Client: How does a small helical binder cover exposed hydrophobic side chains when acidic and basic groups lie right beside them? That is the problem at this site on the flagellar assembly factor FliW from Caproiciproducens.

The target sequence is: MDNQIENQTSKQNIIHFDEGIPGFEDIKDYLLYHEDDDGVIWNLQAANSEIPSFVVIDPYPIVSNYSPELTPDDLRYFGETDTNNLCVLVVAVIKPNLKDSVINLKAPIIIDVNTKKAKQIILENSDYPIRYKLFQDQEDKE

The starting minibinder, of 63 residues, is: DVERVLARFAEKWLAGELTEEDIERAIQEFKELLRRSRDPKERRDIRLYIGLLPVLRPIWFNR

Predicted complex (target, then binder):
Amino acid sequence: MDNQIENQTSKQNIIHFDEGIPGFEDIKDYLLYHEDDDGVIWNLQAANSEIPSFVVIDPYPIVSNYSPELTPDDLRYFGETDTNNLCVLVVAVIKPNLKDSVINLKAPIIIDVNTKKAKQIILENSDYPIRYKLFQDQEDKE
Amino acid sequence: DVERVLARFAEKWLAGELTEEDIERAIQEFKELLRRSRDPKERRDIRLYIGLLPVLRPIWFNR
């Protein structure tokens, strides 16, 4: 049942945030879906209202050495002792000039793919930026 | 070129005049630019632009 498996992972995911997302703590349930062919860019949409809607991005194709370290308390929240079942997404701020868009590497959203529970965590002890350029410009030819 | 598409899209957004048709136009223009581009970095960036545009619909137009 390949179609059902794909639908479960891409278009039918209801994600539950026990504490909500900072700024929207009252909203617990979100629909996570994507429309791009590569599965890099996702919408995280409040399941029962029009607001909020977040753009969340798979950070690993963008920052290949990204290594968020979860605290023991965060791992205990997910009931996991390793990260193999945890999906990492980062919130993007899309700018009117799209090339200026940024992603927040310091506060990833962690999703347990089995339980569908999620939490946005802050990597307090990291130097990861809150505003990492999604499009890394090399200098134009000088 | 890519910068012209970005600039026009940004102008519509900043003016509060962005429409569904503007999003579709930008997607089609980026697809045409992608077809002609031979630079791997430019092609990667164009693919990201094409992926970003649809996700704006829920944020901009779900009201």
């Amino acid at each position: 049942m390949d179609n059902q498996i794909e639908n479960q992972t891409s278009k039918q995911n209801i994600i539950h945030f026990d504490e909500g997302i900072p700024g929207f703590e009252d909203i617990k349930d979100y629909l996570l879906y994507h429309e791009d062919d590569d599965g890099v860019i996702w919408n995280l949409q409040a399941a029962n209202s029009e607001i909020p809607s977040f753009v969340v991005i798979d950070p690993y194709p963008i920052v290949s050495n990204y290594s968020p370290e979860l605290t023991p308390d965060d791992l205990r929240y997910f009931g996991e002792t390793d990260t193999n079942n945890l999906c990492v997404l980062v919130v993007a701020v899309i700018k009117p000039n799209l090339k200026d868009s940024v992603i927040n590497l310091k506060a990833p959203i962690i999703i347990d793919v089995n339980t569908k529970k999620a939490k946005q965590i802050i990597l307090e002890n990291s130097d990861y930026p809150i505003r990492y350029k999604l499009f890394q410009d090399q200098e134009d030819k000088e | 070129d890519v910068e012209r598409v970005l600039a026009r899209f940004a102008e519509k957004w900043l003016a509060g005049e962005l429409t569904e048709e503007d999003i579709e136009r930008a997607i089609q223009e980026f697809k045409e630019l992608l077809r002609r581009s031979r630079d791997p970095k430019e092609r990667r960036d164009i693919r990201l632009y094409i992926g970003l545009l649809p996700v704006l619909r829920p944020i901009w137009f779900n009201r």

Consultant: Binder helix 1 lies along the target stretch from Ile94 to Lys99, while helix 3 reaches across the target's Ile41 and Phe135 to its acidic Glu35. All structures and outcomes here come from computation, with no affinity measured. Each step is compared with the baseline, the best design so far.

Client: What does W13Y do in helix 1?

Consultant: Predicted affinity is far lower. Binder Trp13 covers the target's Ile94, Lys95 and Pro96, whereas tyrosine reaches only Pro96. The binder shifts, and despite new contacts elsewhere, its Leu6 and Phe9 leave target Leu98. The broad indole probably helps seat helix 1, and it stays.

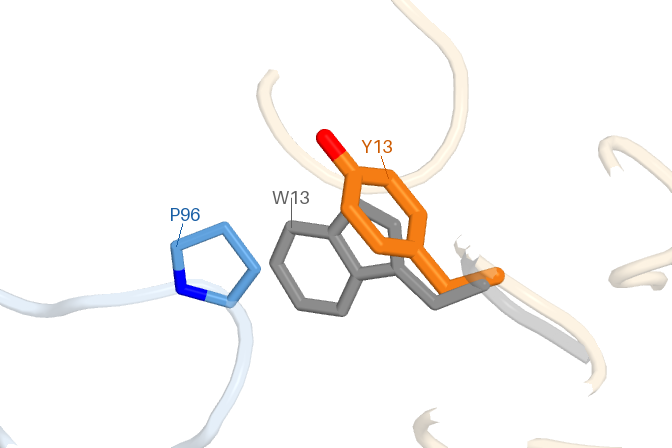
W13Y beside target Pro96, with the old binder laid onto the new pose, the old side chain gray, the new one orange and target residues blue. Only one of the repeated predictions is pictured each time, with dashes for its possible hydrogen bonds; a bond that most other predictions lack is treated as absent in the text.

Client: And E3W in helix 1, with R63K at the binder's tail?

Consultant: The calculation strongly disfavors the pair. In the baseline, binder Glu3 forms a salt bridge with target Lys99, and binder Arg63 grazes target Glu50. The variant cannot be placed reliably, so its contacts are unknown. A bulky ring may fit poorly at position 3, but neither substitution is isolated.

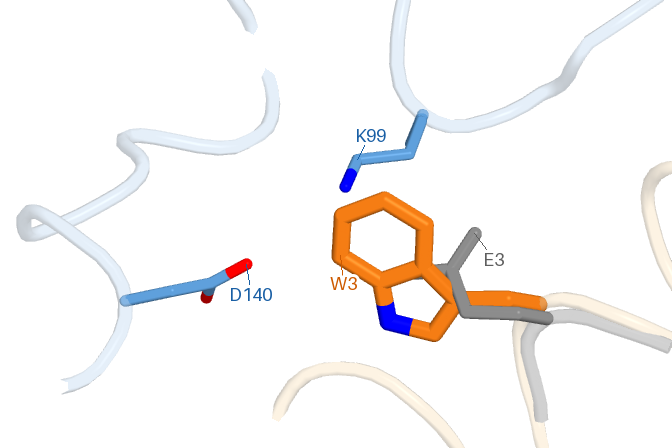
E3W near target Lys99 and Asp140, with the variant laid onto the earlier design's pose.

Client: How does Y49R, in helix 3, fare?

Consultant: It gives a far poorer predicted binder. Binder Tyr49 rests against the target's Leu98, Lys99 and Phe135, and with arginine no dependable binding arrangement emerges. Presumably the ring suits those hydrophobic surfaces, while a positive charge is unwelcome beside the lysine.

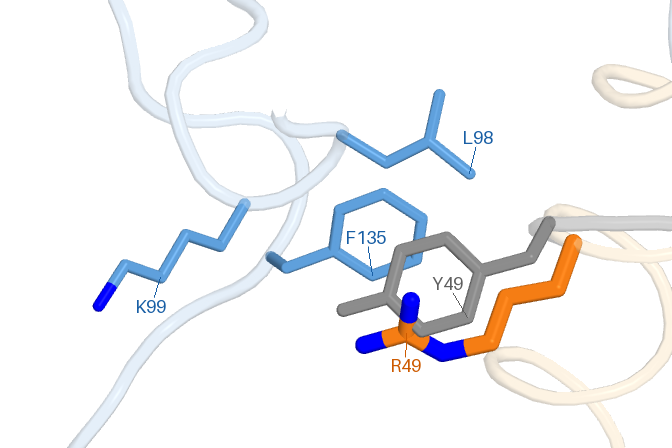
Y49R with target Leu98, Lys99 and Phe135.

Client: What about A7N in helix 1, V55I in helix 3 and N62H in the tail?

Consultant: Predicted affinity is about the same, so the baseline stands. Binder Asn7 gains a hydrogen bond to target Asn97. Binder Ile55 keeps the target's Ile41 and Asn43 while exchanging target Val55 for Trp42, and binder His62 gives up a faint contact with target Glu50. A new hydrogen bond need not bring a net gain.

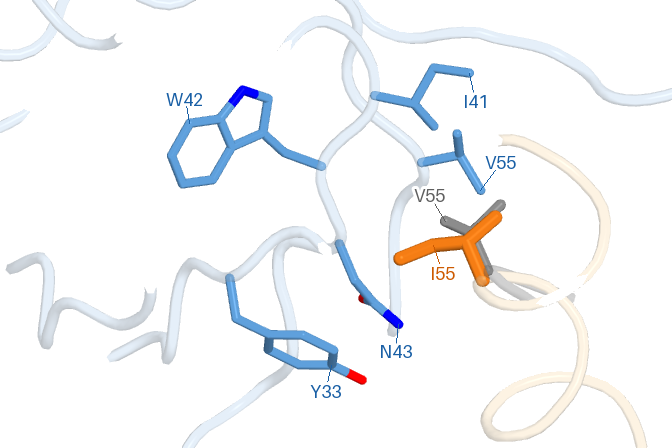
Binder V55I among target Tyr33, Ile41, Trp42, Asn43 and Val55.

Client: Suppose L14Y in helix 1 accompanies Y49R?

Consultant: This step is heavily disfavored by the calculation. Binder Leu14 ordinarily touches target Pro96, but again the variant has no trustworthy placement. Y49R does comparable damage alone, so we learn only that L14Y fails to rescue it.

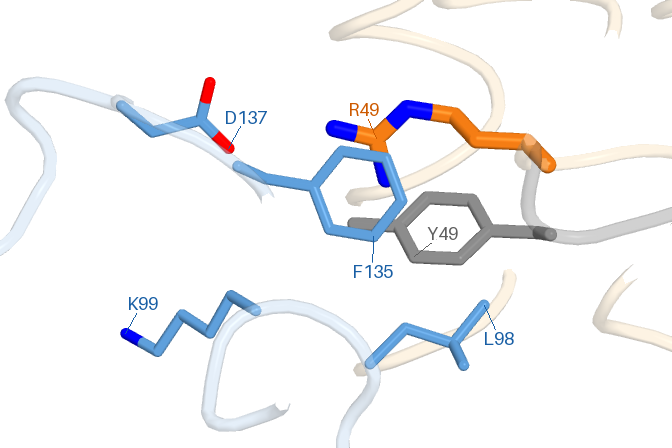
Y49R with target Leu98, Lys99, Phe135 and Asp137.

Client: What comes of E3Q, with R44V and L53I in helix 3?

Consultant: Predicted affinity is much lower. Binder Gln3 replaces the salt bridge to target Lys99 with a hydrogen bond, and binder Val44, like the arginine, only skims the target's Pro61 and Ile62. Binder Ile53 loses leucine's contact with target Leu98, and binder Tyr49 parts from target Lys99. Looser packing there may be responsible, though the three effects cannot be separated.

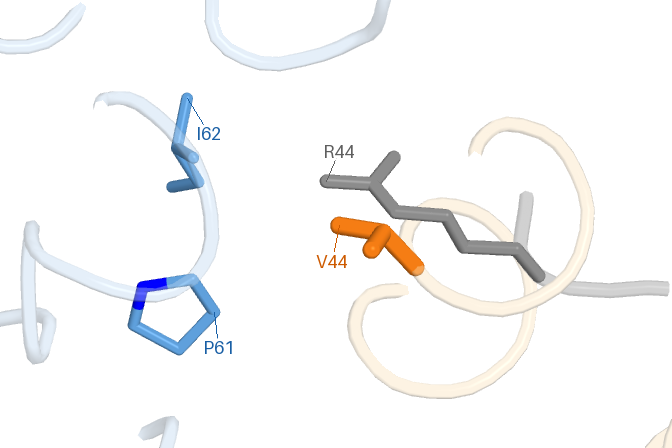
R44V beside target Pro61 and Ile62.

Client: And R44K with L52I, both in helix 3?

Consultant: That variant is a better predicted binder and becomes the baseline. Binder Lys44 donates a hydrogen bond to the backbone of target Pro61, which arginine hardly reaches. Binder Ile52 retains the target's Ile41, Ile94 and Phe135 but releases Leu134. The new bond, the reshaped hydrophobic side chain or both could account for the gain.

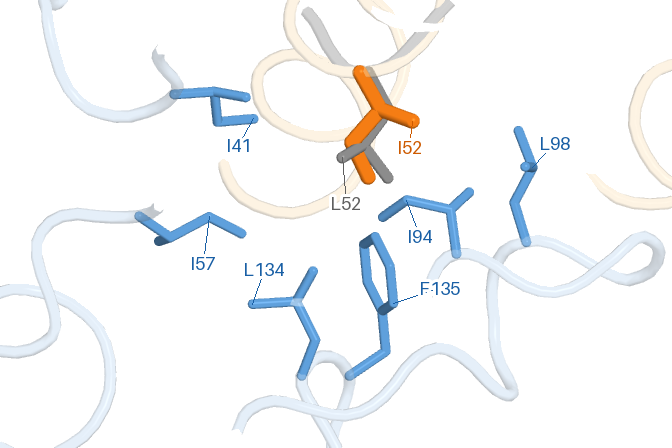
L52I among target Ile41, Ile57, Ile94, Leu98, Leu134 and Phe135.

Client: How about E3S, with D45G and P54A in helix 3?

Consultant: The calculation has no real preference, and none is kept. Binder Ser3 loses the salt bridge to target Lys99, while binder Gly45 and Ala54 retain only glancing contact with target Phe135 and Glu35, respectively. New contacts, including binder Val55 with target Trp42, may compensate. The salt bridge appears dispensable in this combination.

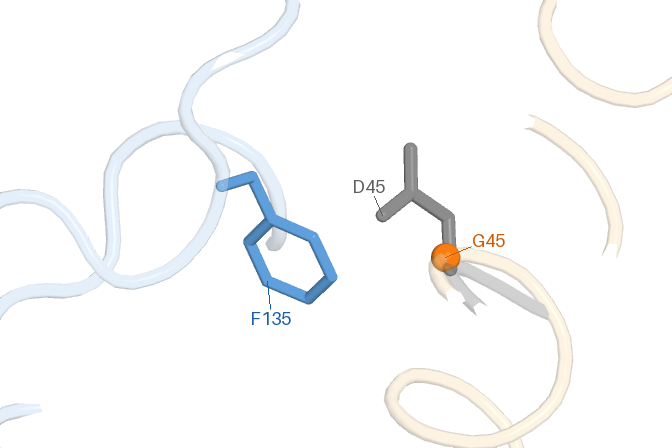
D45G beside target Phe135.

Client: What happens with E3Y, plus G51K and I52N in helix 3?

Consultant: The result is a far poorer predicted binder, with no reliable placement. Baseline Ile52 sits among the target's Ile41, Ile94 and Phe135, where a polar amide would probably be costly to bury. Binder Gly51 lies just within reach of target Asp36 and Ile41, so lysine might crowd them. Tyrosine also removes the binder's charge partner for target Lys99. Any of these could contribute.

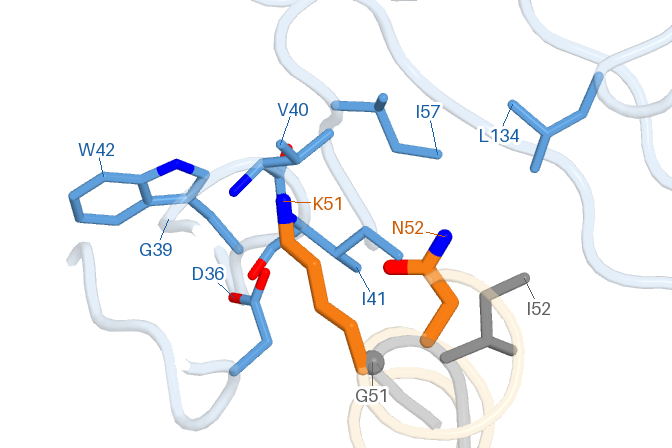
I52N and G51K near target Asp36, Ile41, Ile57 and Leu134, with the variant laid onto the earlier design's pose.

Client: What does P54Y do alone?

Consultant: Predicted affinity is higher, and Tyr54 joins the baseline. Proline contacts target Glu35, while tyrosine extends along both Glu35 and Asp36. The binder's Ala10, Val55 and Ile59 also gain contacts with the target's Pro96, Trp42 and Asn43, respectively. Greater coverage of the acidic loop may help, as may restoring to helix 3 the backbone NH that proline lacks.

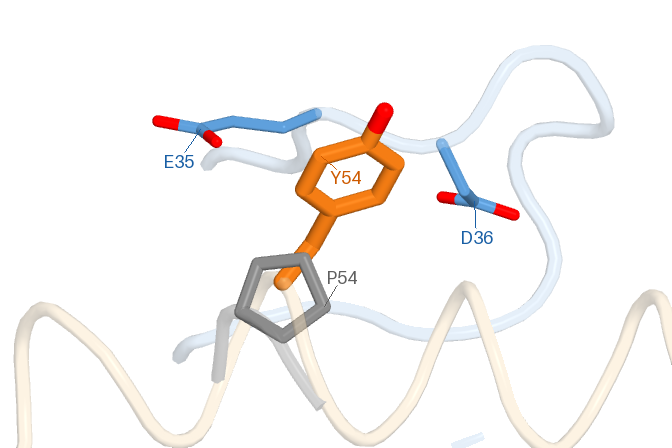
P54Y beside target Glu35 and Asp36.

Client: And E3D, Y54L and V55A together?

Consultant: The calculation favors them, and all three carry forward. Binder Asp3 preserves the salt bridge to target Lys99. Binder Leu54 still covers target Glu35 and Asp36, suggesting that a ring is unnecessary. Binder Ala55 gives up the target's Ile41 and Trp42, stays against target Val55, and forms a hydrogen bond through its own backbone to target Asn43. A smaller side chain may let the helix approach more closely, but no substitution earns the credit alone.

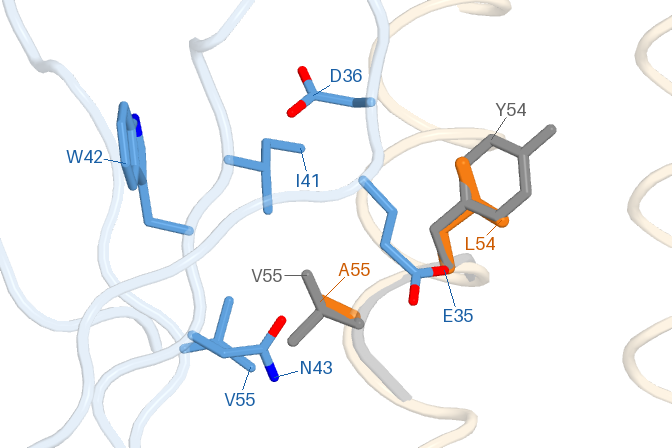
V55A and Y54L with target Glu35, Asp36, Ile41, Trp42, Asn43 and Val55.

Client: What about R4M in helix 1?

Consultant: Predicted affinity hardly moves. Neither side chain makes lasting contact with the target, which probably explains the indifference, and the binder keeps Arg4.

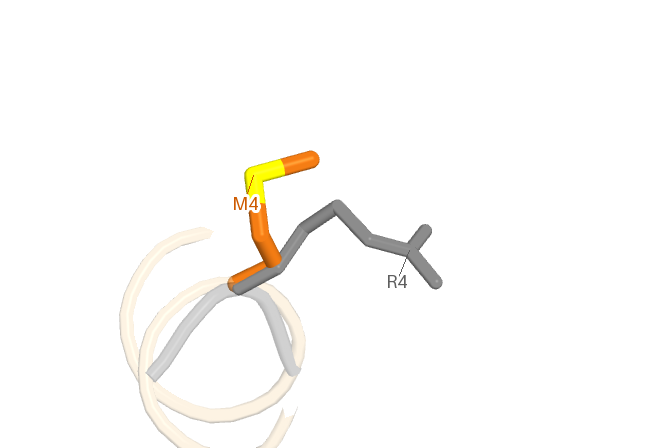
R4M, with no target residue near enough to draw.

Client: And L14K in the same helix?

Consultant: It is an equally good predicted binder, or nearly so, and is not adopted. Lysine leans on target Pro96 as leucine does, plausibly using the hydrocarbon part of its side chain.

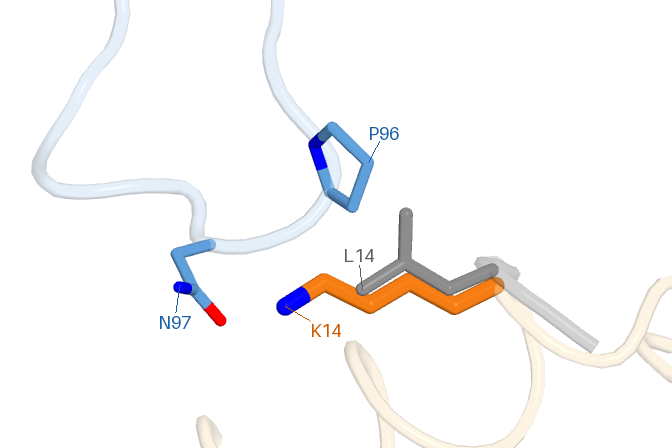
L14K beside target Pro96 and Asn97.

Client: What if L14K comes with E11G in helix 1 and R36Q in helix 2?

Consultant: The calculation rates this about level with the baseline, which stays. Binder Lys14 again meets target Pro96, while binder positions 11 and 36 have no persistent target partner before or after.

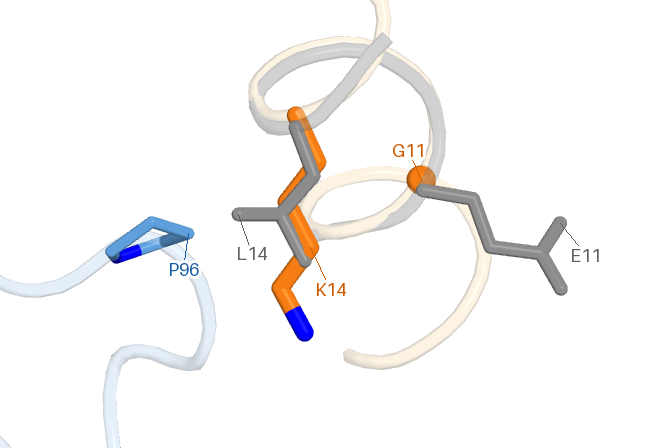
L14K and E11G with target Pro96.

Client: How does D22Q, in helix 2, fare?

Consultant: There is little change in predicted affinity, and it is not kept. Binder position 22 is off the interface with either residue. Binder Ala10 loses contact with target Asn97, at no evident cost.

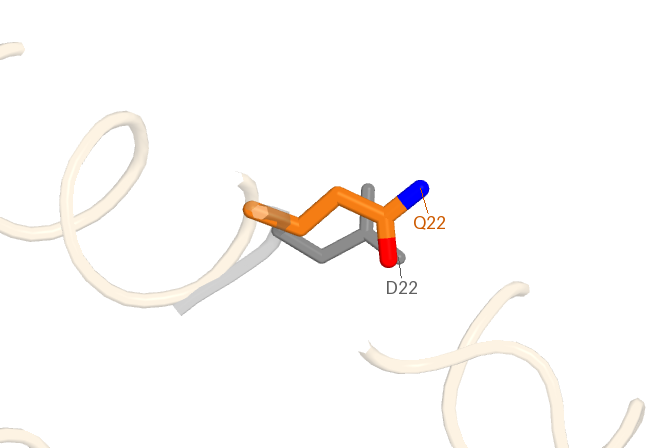
D22Q, with no target residue within drawing range.

Client: And D22Q with R36Q, plus W60F in helix 3?

Consultant: The combination is neither favored nor disfavored by the calculation, so the baseline holds. None of these binder positions steadily engages the target in either form, although binder Ile59 slips away from target Ser53.

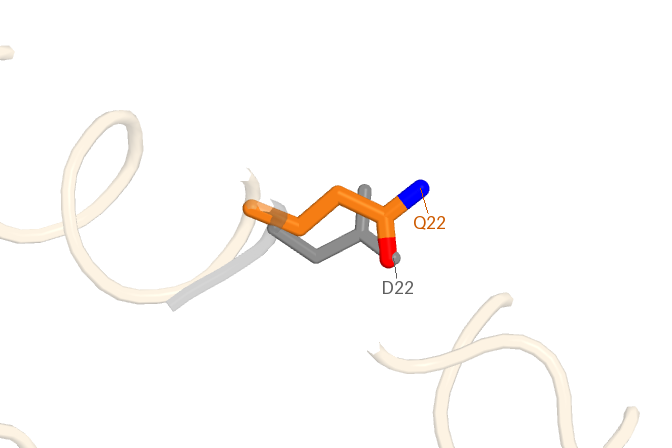
D22Q, with no target residue close enough to show.

Client: What do A55K and P58V do in helix 3?

Consultant: They make a much poorer predicted binder. Binder Lys55 gains a salt bridge to target Asp36 and lies against the target's His34, Ile41, Trp42 and Asn43, but the backbone hydrogen bond to Asn43 disappears. Binder Val58 keeps target Tyr33 and adds Glu35, which binder Leu54 loses. The long lysine may disturb how the helix sits, though P58V could contribute. Added contacts do not guarantee a better fit.

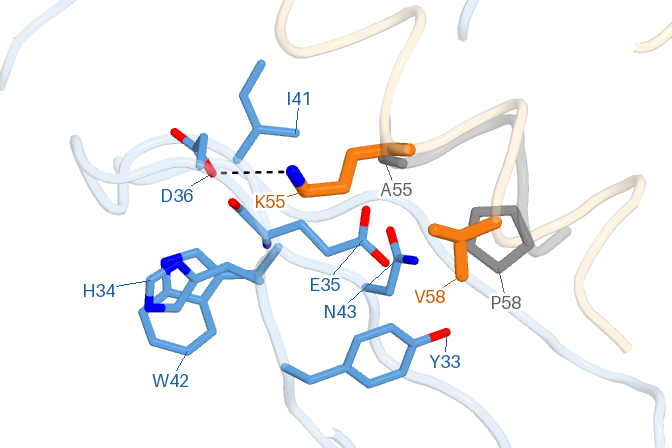
A55K and P58V with target Tyr33, His34, Glu35, Asp36, Ile41, Trp42 and Asn43.

Client: Which design comes out best overall?

Consultant: The one carrying E3D, R44K, L52I, P54L and V55A relative to the start. Its predicted affinity is far higher than the starting design's, and its interface is modelled with confidence.

Its sequence is: DVDRVLARFAEKWLAGELTEEDIERAIQEFKELLRRSRDPKERKDIRLYIGILLALRPIWFNR

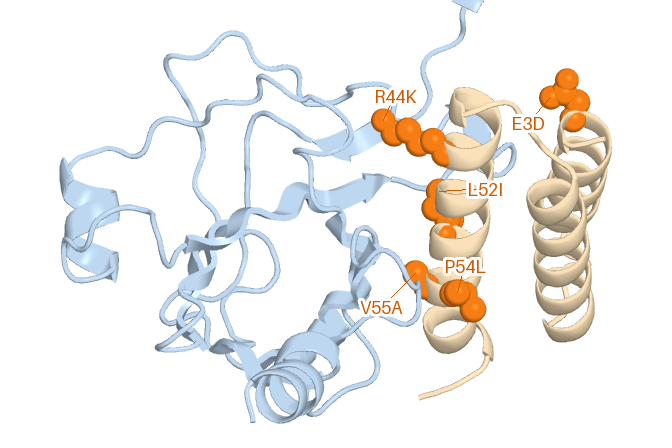
The whole final complex, with the target pale blue, the binder pale orange and side chains that differ from the start as orange spheres.

Client: So what does this target want from a binder?

Consultant: The predictions favor a hydrophobic center with aromatic anchors: binder Trp13 over the target's Ile94 to Pro96, and binder Tyr49 against its Leu98, Lys99 and Phe135. Single substitutions support both. The binder's Leu6, Phe9, Leu48, Ile52, Leu53 and Leu56 complete that surface.

At the edges, they favor a sizeable side chain such as tyrosine or leucine at binder position 54, along the target's acidic loop. With less certainty, because they arrive in combinations, they favor binder Lys44 and Ala55, each making a hydrogen bond that involves backbone. An acid at binder position 3 complements target Lys99 but seems optional. Binder positions 4, 14 and 22 tolerate the individual substitutions tried.

The calculation argues against shrinking binder Trp13 to tyrosine or replacing binder Tyr49 with arginine. More tentatively, it warns against a polar residue at binder position 52, lysine at 51 or 55, and a bulky aromatic at 3.